# Reshaping a minibinder for a Chloroflexota cysteine methyltransferase

The surface this binder covers is a patchwork of helices and loops, with aromatic rings and small alanines lying among polar and charged side chains. It belongs to a cysteine methyltransferase from Chloroflexota, and our 73-residue minibinder meets it mainly through its second and third helices and its tail.

Target sequence: MPELPTLPDPQAFYAQVWNIVTRIPRGKVASYGQIAKMLTPPAGVDEATFAEFGALWVSNAVAASPNEIPWQRVVNSKGQITERDGVEAKRHQLMLYDEGVPFNPRGRIDMRKYGWNGK

Starting binder: SREERFREFARKVDAVIAAFERARTPAEKRKVADDIRALQREAKRNLPPEDVIKLFAKLEPVQAVLARDYKDL

A model of the two together, with the target as the first chain:
């Protein structure tokens, strides 16, 4: 097994991520790394560890979102949907199109135009 | 029961971790990554959020090794 620090209180961390995701406006998107930077490191996790692993932990928290959380508004820093299953990826893409967020021919969102500023 | 359902998913998590430990080629590792995502989707549909979080947290070390996309931010 790789040596990765365990997230000490995953329930509290996931709830914090979900609170941030809920704030992303319709028609805007945020990246996993952007959300991680909006958090303070959890108790027991130093800044260097959180800088290295925070985005991964955020990505799983988003994947665990209850359906009413607007999880579809979270993409990677390149503006790509990270879902690898074709049906689920298309569903995610269609949800964003419905919000007025288009993808270019390479499957990327223009993060300059549609990226959330965190406020 | 909720307990029985959680134990069933916990066994599936252990099985995919074991598959990761056996994987050698990039294709085998890709399949493990895809299986993890499929398992996560299934768990989300069938377990309450508290239980989903426990299972996802157990998968995070394997995911860190497998997926550059989790670090591509």

All the structures and outcomes here are computed, not measured. Each step makes one or more swaps in the parent sequence, the best binder so far.

## Step 1: Lys44→Gln/Glu60→Ala

Problem: In helix 2, binder Lys44 rests on target Ala64 and hydrogen-bonds to the backbone of target Ser65. In helix 3, binder Glu60 hydrogen-bonds to target Tyr14 and touches Trp57 and Asn60. With glutamine and alanine in their places, is predicted binding tighter, looser or the same?

Solution: Far looser, and the binder cannot be placed confidently. Lost hydrogen bonds are a plausible cause, though neither swap is tested alone.

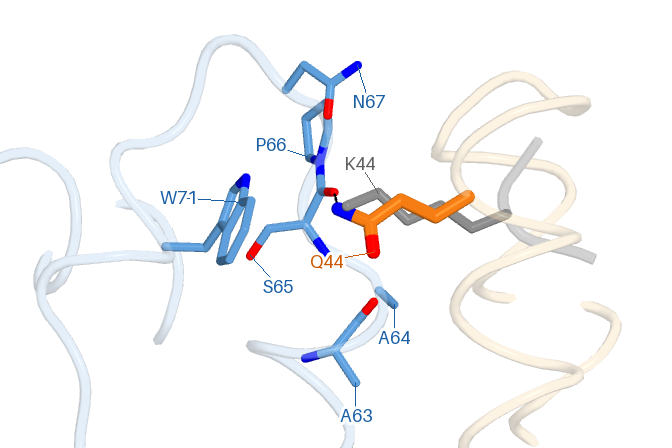
Lys44→Gln near target Ala64, Ser65 and Asn67, with the old side chain gray, the new one orange and target residues blue. Each close-up shows one of several predicted models, with close polar atoms joined by dashes; some don't hold up in repeat predictions, and the text doesn't count them.

## Step 2: Lys44→Leu/Val52→Leu

Problem: Binder Lys44 and Val52, from helices 2 and 3, both lean on target Ala64. Is leucine at both positions an improvement?

Solution: No, it is predicted to be a large step backward, with no reliable pose. Leucine cannot supply lysine's hydrogen bond, and it may crowd valine's spot.

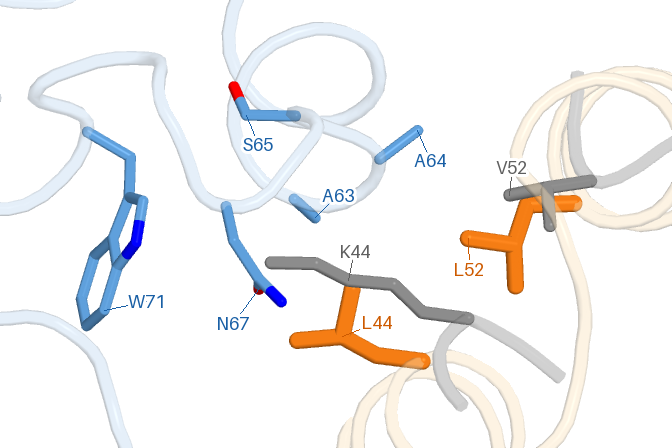
Lys44→Leu/Val52→Leu around target Ala64 and Ser65.

## Step 3: Glu60→Met/Val65→Glu

Problem: Binder Glu60 hydrogen-bonds to target Tyr14, while Val65, further along binder helix 3, has no steady partner. Do methionine at 60 and glutamate at 65 help the binder stick?

Solution: No, predicted binding is much worse. Met60 lies against target Leu7 and Tyr14, and Glu65 grazes target Leu4. Binder Phe56 loses its contacts with target Tyr14, Ala63 and Ala64, suggesting that the disturbance spreads along the helix.

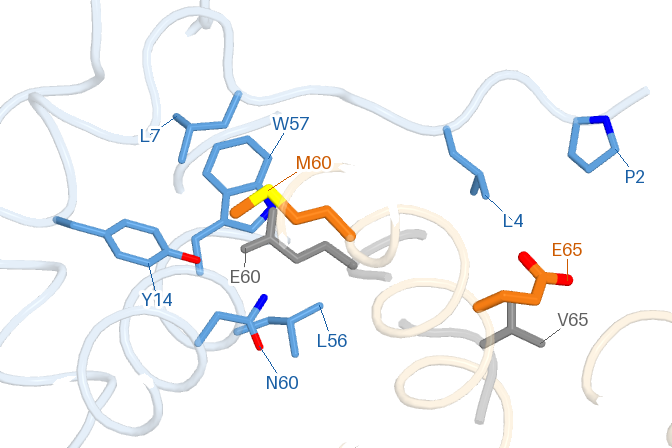
Glu60→Met/Val65→Glu with target Leu4, Leu7, Tyr14 and Asn60.

## Step 4: Lys71→Gly

Problem: Lys71 sits in the binder's tail and makes no lasting target contact. What is the verdict on glycine: tighter, looser or the same?

Solution: Tighter, by prediction, and the swap joins the parent sequence. Gly71 has no steady partner either, but binder Lys44 gains a hydrogen bond to target Asn67. Binder Arg41 shifts its packing from target Glu88 to Glu83, and binder Tyr70 leaves target Leu56. A more flexible tail may let the binder settle differently.

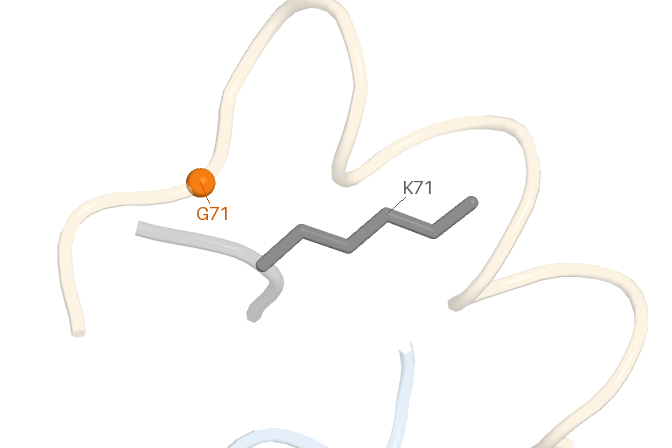
Lys71→Gly, with the old binder laid onto the new pose and no target residue close enough to draw.

## Step 5: Gln40→Thr/Val52→Trp

Problem: Binder Gln40, in helix 2, hydrogen-bonds to target Asn60, and binder Val52 touches target Ala64. Do threonine and tryptophan improve on the parent sequence?

Solution: No, the prediction is far poorer and the pose uncertain. Threonine may be too short to reach its partner, or tryptophan too large for the space.

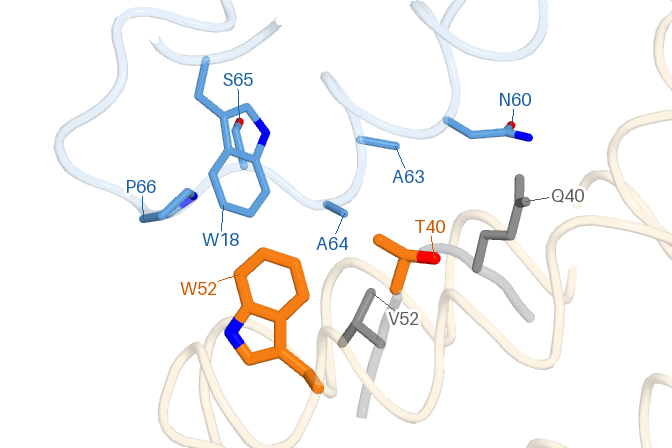
Gln40→Thr/Val52→Trp near target Trp18, Asn60 and Ala64.

## Step 6: Ile53→Trp/Leu73→Tyr

Problem: Binder Ile53, in helix 3, nestles among target Pro10, Gln11, Tyr14 and Trp18. The binder's terminal Leu73 meets target Tyr32, Ala55, Leu56 and Ser59. Do two aromatic replacements make it hold better?

Solution: No, predicted binding stays roughly where it was, and the parent sequence stands. Tyr73 keeps leucine's contacts, including a backbone hydrogen bond with target Ser77, while Trp53 loses target Trp18. Binder Arg45 gains a salt bridge to target Glu88, so gains and losses may cancel.

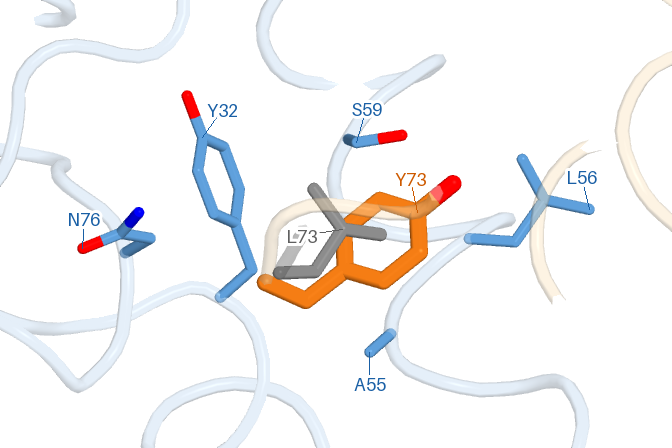
Leu73→Tyr beside target Tyr32, Ala55, Leu56 and Ser59.

## Step 7: Glu60→Gly

Problem: Binder Glu60 now hydrogen-bonds to target Tyr14 and Asn60 and lies against Trp57. Does glycine leave binding tighter, looser or unchanged?

Solution: Far looser in the model. Gly60 makes no steady contact, and binder Gln40 and Lys44 lose their hydrogen bonds to target Asn60 and Asn67. This lone swap suggests that glutamate anchors a wider network, though glycine may also weaken the helix.

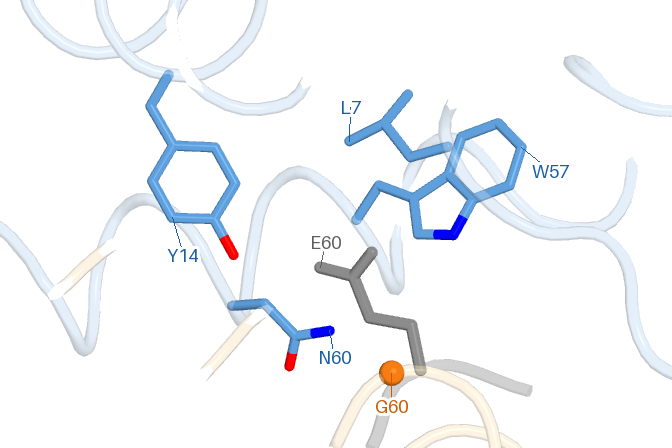
Glu60→Gly facing target Tyr14, Trp57 and Asn60.

## Step 8: Arg37→Leu/Ile53→Asn

Problem: Binder Arg37, in helix 2, only brushes target Arg84, while binder Ile53 covers the patch around target Tyr14. Are leucine and asparagine an improvement?

Solution: No, they bring a large predicted setback and no trustworthy pose. Polar asparagine probably suits that largely hydrophobic patch poorly, although losing arginine could contribute.

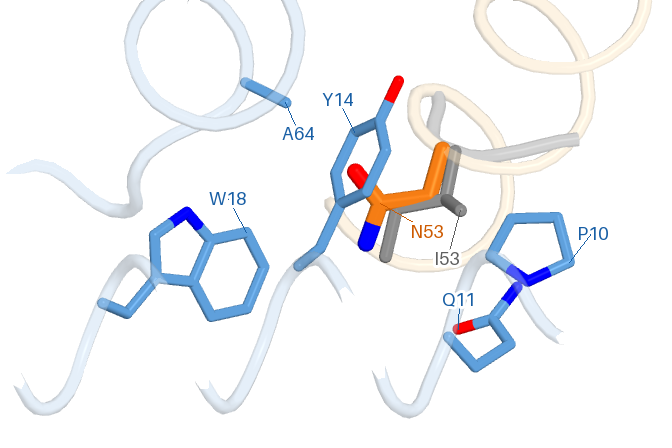
Ile53→Asn, with the variant laid onto the earlier design's pose, near target Pro10, Tyr14 and Trp18.

## Step 9: Glu21→Met/Lys44→Asn

Problem: Binder Glu21, in helix 1, touches target Met1, and binder Lys44 hydrogen-bonds to target Ser65 and Asn67. Would methionine and asparagine make the binder stick better?

Solution: No, computed binding is far worse, and the pose is unresolved. Asparagine is polar but may lack the reach to replace lysine. Methionine's share is unknown.

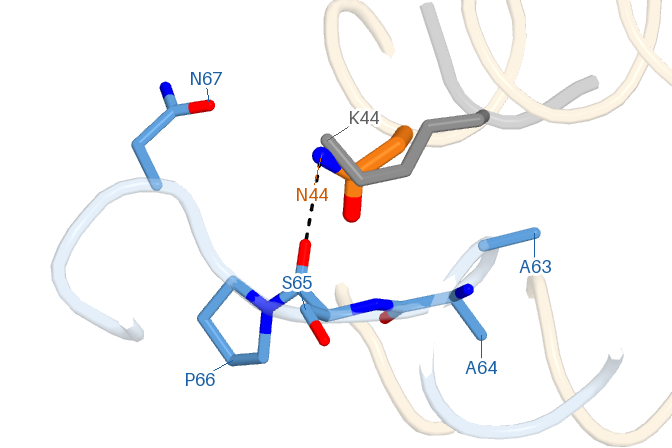
Lys44→Asn near target Ala64, Ser65 and Asn67.

## Step 10: Pro49→Leu/Asp69→Glu

Problem: Early in helix 3, binder Pro49 skims target Trp18 and Pro66. At the other end, binder Asp69 has no steady contact. With leucine and glutamate, is binding tighter, looser or the same?

Solution: Tighter, the prediction says, and both swaps carry forward. Leu49 settles against target Trp18, while Glu69 remains unpartnered. Binder Arg45 gains a salt bridge to target Glu88, and binder Glu60 a hydrogen bond to target Trp57. Covering an aromatic ring with leucine is a likely benefit, but this step does not isolate it.

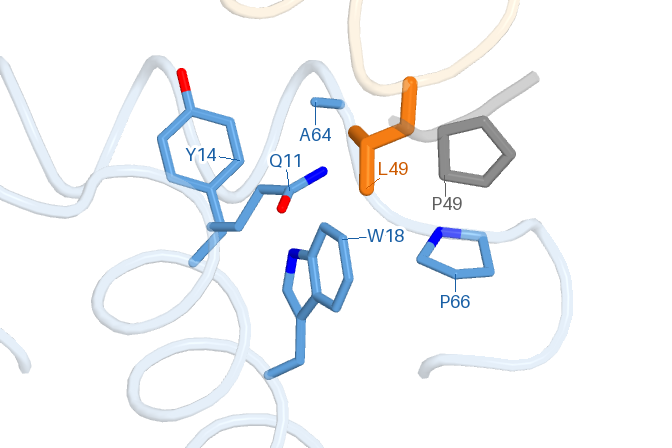
Pro49→Leu beside target Trp18 and Pro66.

## Step 11: Asp34→Trp/Asp72→Gly

Problem: Binder Asp34, in helix 2, forms a salt bridge with target Arg84. In the tail, binder Asp72 makes a backbone hydrogen bond to target Asn76. Do tryptophan and glycine beat the parent sequence?

Solution: Yes, this is a predicted improvement, and both are kept. Trp34 spreads across target Thr82, Glu83 and Arg84, while Gly72 only grazes target Tyr32 and Asn76. Broad packing may outweigh the salt bridge, and the freer tail may also help.

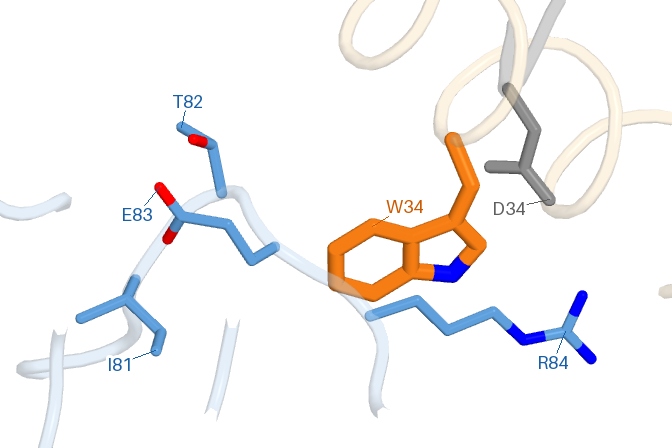
Asp34→Trp against target Thr82, Glu83 and Arg84.

## Step 12: Leu49→Tyr/Val52→Ala

Problem: Binder Leu49 rests on target Trp18, and binder Val52 now just reaches target Ala64. Do tyrosine and alanine strengthen the grip?

Solution: No, modelled binding is much worse. Tyr49 still meets target Trp18, but Ala52 has no steady contact, and distant binder Trp34 loses target Thr82 and Glu83. The local contacts alone do not explain so large a drop.

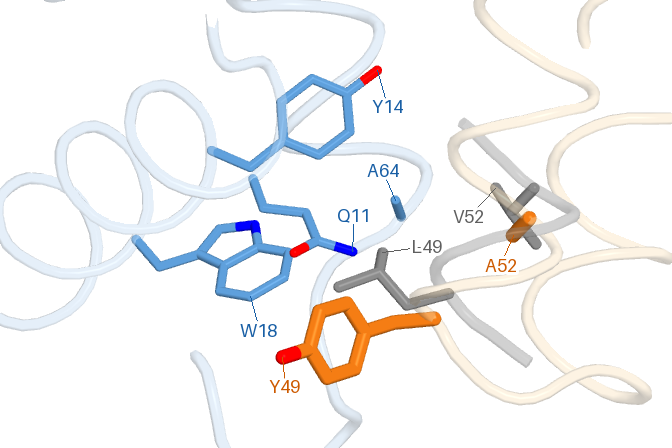
Leu49→Tyr/Val52→Ala near target Trp18 and Ala64.

## Step 13: Trp34→Asp/Leu49→Pro

Problem: Binder Trp34 covers the target's Thr82 to Arg84 loop, and binder Leu49 covers target Trp18. With their starting residues restored, is binding tighter, looser or the same?

Solution: Far looser, as computed. Asp34 regains its salt bridge to target Arg84 but misses the neighbouring residues, and Pro49 hardly reaches target Trp18. Since binder Glu69 and Gly72 remain, at least one of the two hydrophobic side chains appears to matter.

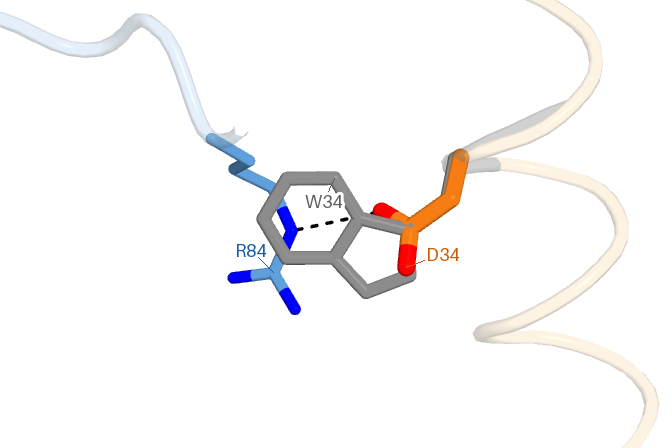
Trp34→Asp beside target Arg84, with the old binder laid onto the new pose.

## Step 14: Lys44→Ala/Leu49→His

Problem: Binder Lys44 hydrogen-bonds to target Ser65 and Asn67, while binder Leu49 lies on target Trp18. Are alanine and histidine a step forward?

Solution: No, the prediction falls far back. Ala44 still touches target Ala64 and His49 meets target Trp18, but lysine's hydrogen bonds are gone. That loss, or histidine's greater polarity, may be responsible.

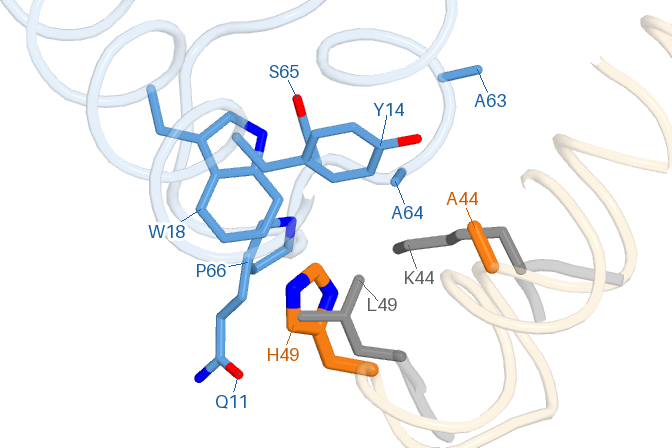
Lys44→Ala/Leu49→His with target Trp18, Ala64 and Ser65.

## Step 15: Glu60→Arg/Gln63→Ile

Problem: Binder Glu60 and Gln63, a helical turn apart, both touch target Leu56 and hydrogen-bond to target Asn60. Do arginine and isoleucine help the binder stick?

Solution: No, expected binding is far worse, and no dependable pose emerges. Reversing one charge and removing the neighbouring amide probably disrupts this polar cluster.

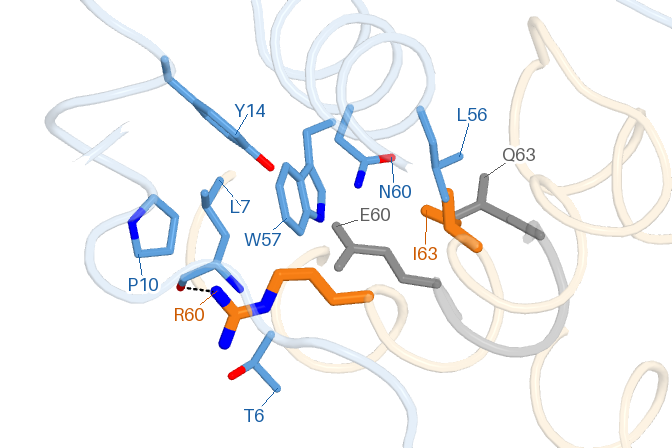
Glu60→Arg/Gln63→Ile near target Leu56, Trp57 and Asn60.

## Step 16: Ile53→Val/Gln63→Ser

Problem: Binder Ile53 contacts target Pro10, Gln11 and Tyr14, and binder Gln63 hydrogen-bonds to target Asn60. With both shortened, is binding tighter, looser or unchanged?

Solution: Much looser in the prediction, and the pose shifts. Val53 keeps those contacts and adds target Trp18, but Ser63 only brushes target Asn60. Serine may be too short to preserve the hydrogen bond, though valine could share the blame.

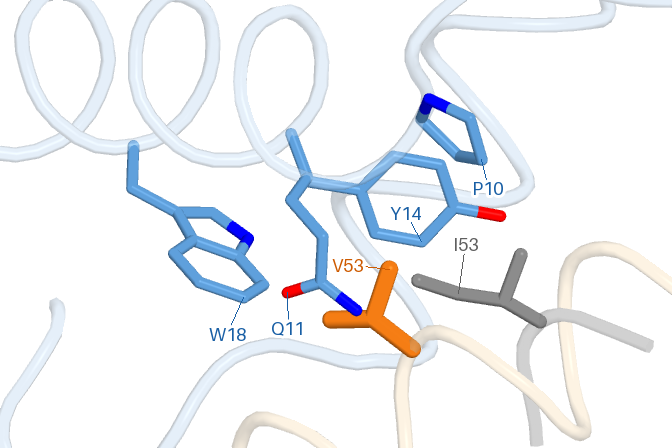
Ile53→Val among target Pro10, Gln11, Tyr14 and Trp18.

## Step 17: Gln63→Trp

Problem: Binder Gln63 lies along target Leu56 while hydrogen-bonding to target Asn60. Is tryptophan an improvement?

Solution: No, it is a large predicted loss. Trp63 keeps target Leu56 but hydrogen-bonds to target Ser59 instead, and binder Arg37 loses its bonds to target Ser59 and Asn60. The bulky ring seems to disrupt a network that glutamine supports.

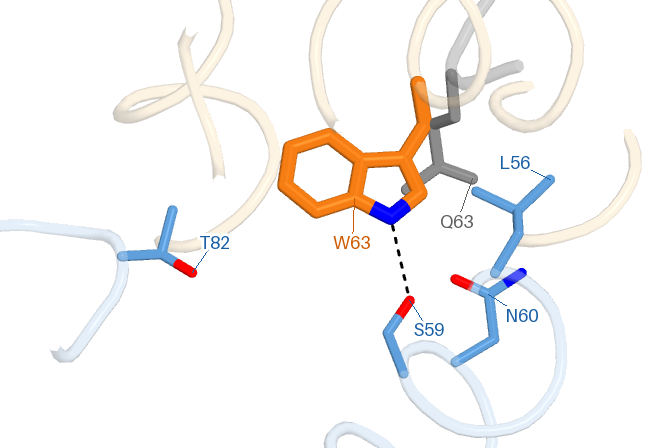
Gln63→Trp beside target Leu56, Ser59 and Asn60.

## Step 18: Trp34→Asp/Lys44→Arg

Problem: Binder Trp34 spans target Thr82 to Arg84, and binder Lys44 engages target Ala64, Ser65 and Asn67. Do aspartate and arginine give a better hold?

Solution: No, predicted binding is worse. Arg44 reproduces lysine's contacts, while Asp34 meets only target Arg84, through a salt bridge. Reduced loop coverage is the likelier cause, although the swaps are not separated.

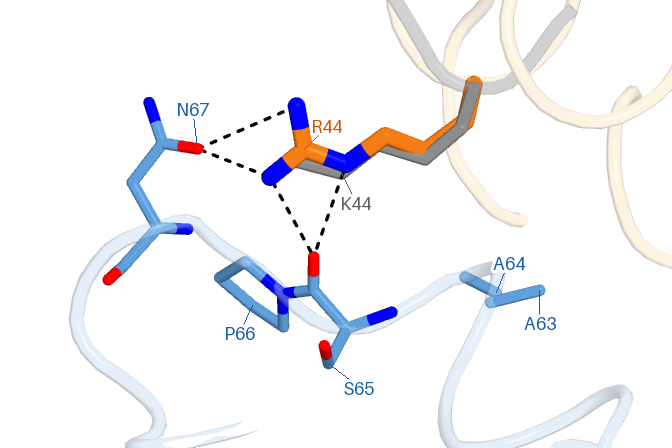
Lys44→Arg near target Ala64, Ser65 and Asn67.

## What this target wants

The best design carries Asp34→Trp/Pro49→Leu/Asp69→Glu/Lys71→Gly/Asp72→Gly, from steps 4, 10 and 11. It is predicted to bind far better than the start, with a confidently modelled interface.

Final binder: SREERFREFARKVDAVIAAFERARTPAEKRKVAWDIRALQREAKRNLPLEDVIKLFAKLEPVQAVLAREYGGL

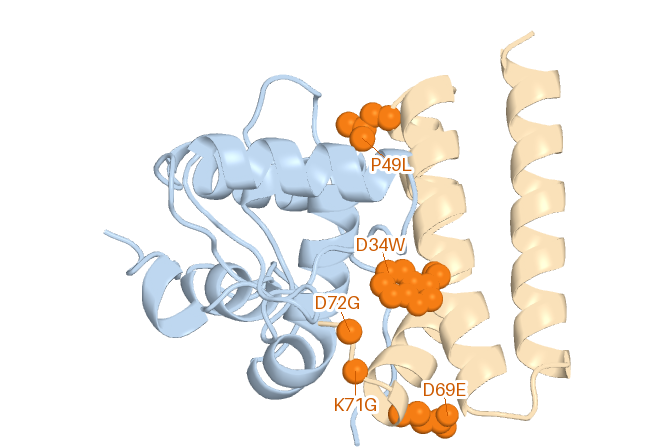
The whole final complex, with the target pale blue, the binder pale orange and side chains that differ from the start as orange spheres.

The predictions favor a polar centre. Binder Arg37, Gln40, Glu60 and Gln63 all hydrogen-bond to target Asn60, and lone swaps give the clearest support for keeping Glu60 and Gln63. Binder position 44 appears to need a long, positively charged donor for target Ser65 and Asn67, while binder Arg41 and Arg45 pair with target Glu88.

Around that centre, they favor hydrophobic cover: binder Trp34 on the target's Thr82 to Arg84 loop, Leu49 on target Trp18, Ile53 by target Tyr14, Phe56 over target Ala63 and Ala64, and Leu73 by target Tyr32. Glycine suits the tail, most clearly at 71.

They disfavor giving up the central hydrogen bonds, shortening binder residue 44 or putting a bulky ring at 63. Resizing binder Val52 or making position 53 small or polar also looks risky, though that evidence comes only from paired swaps.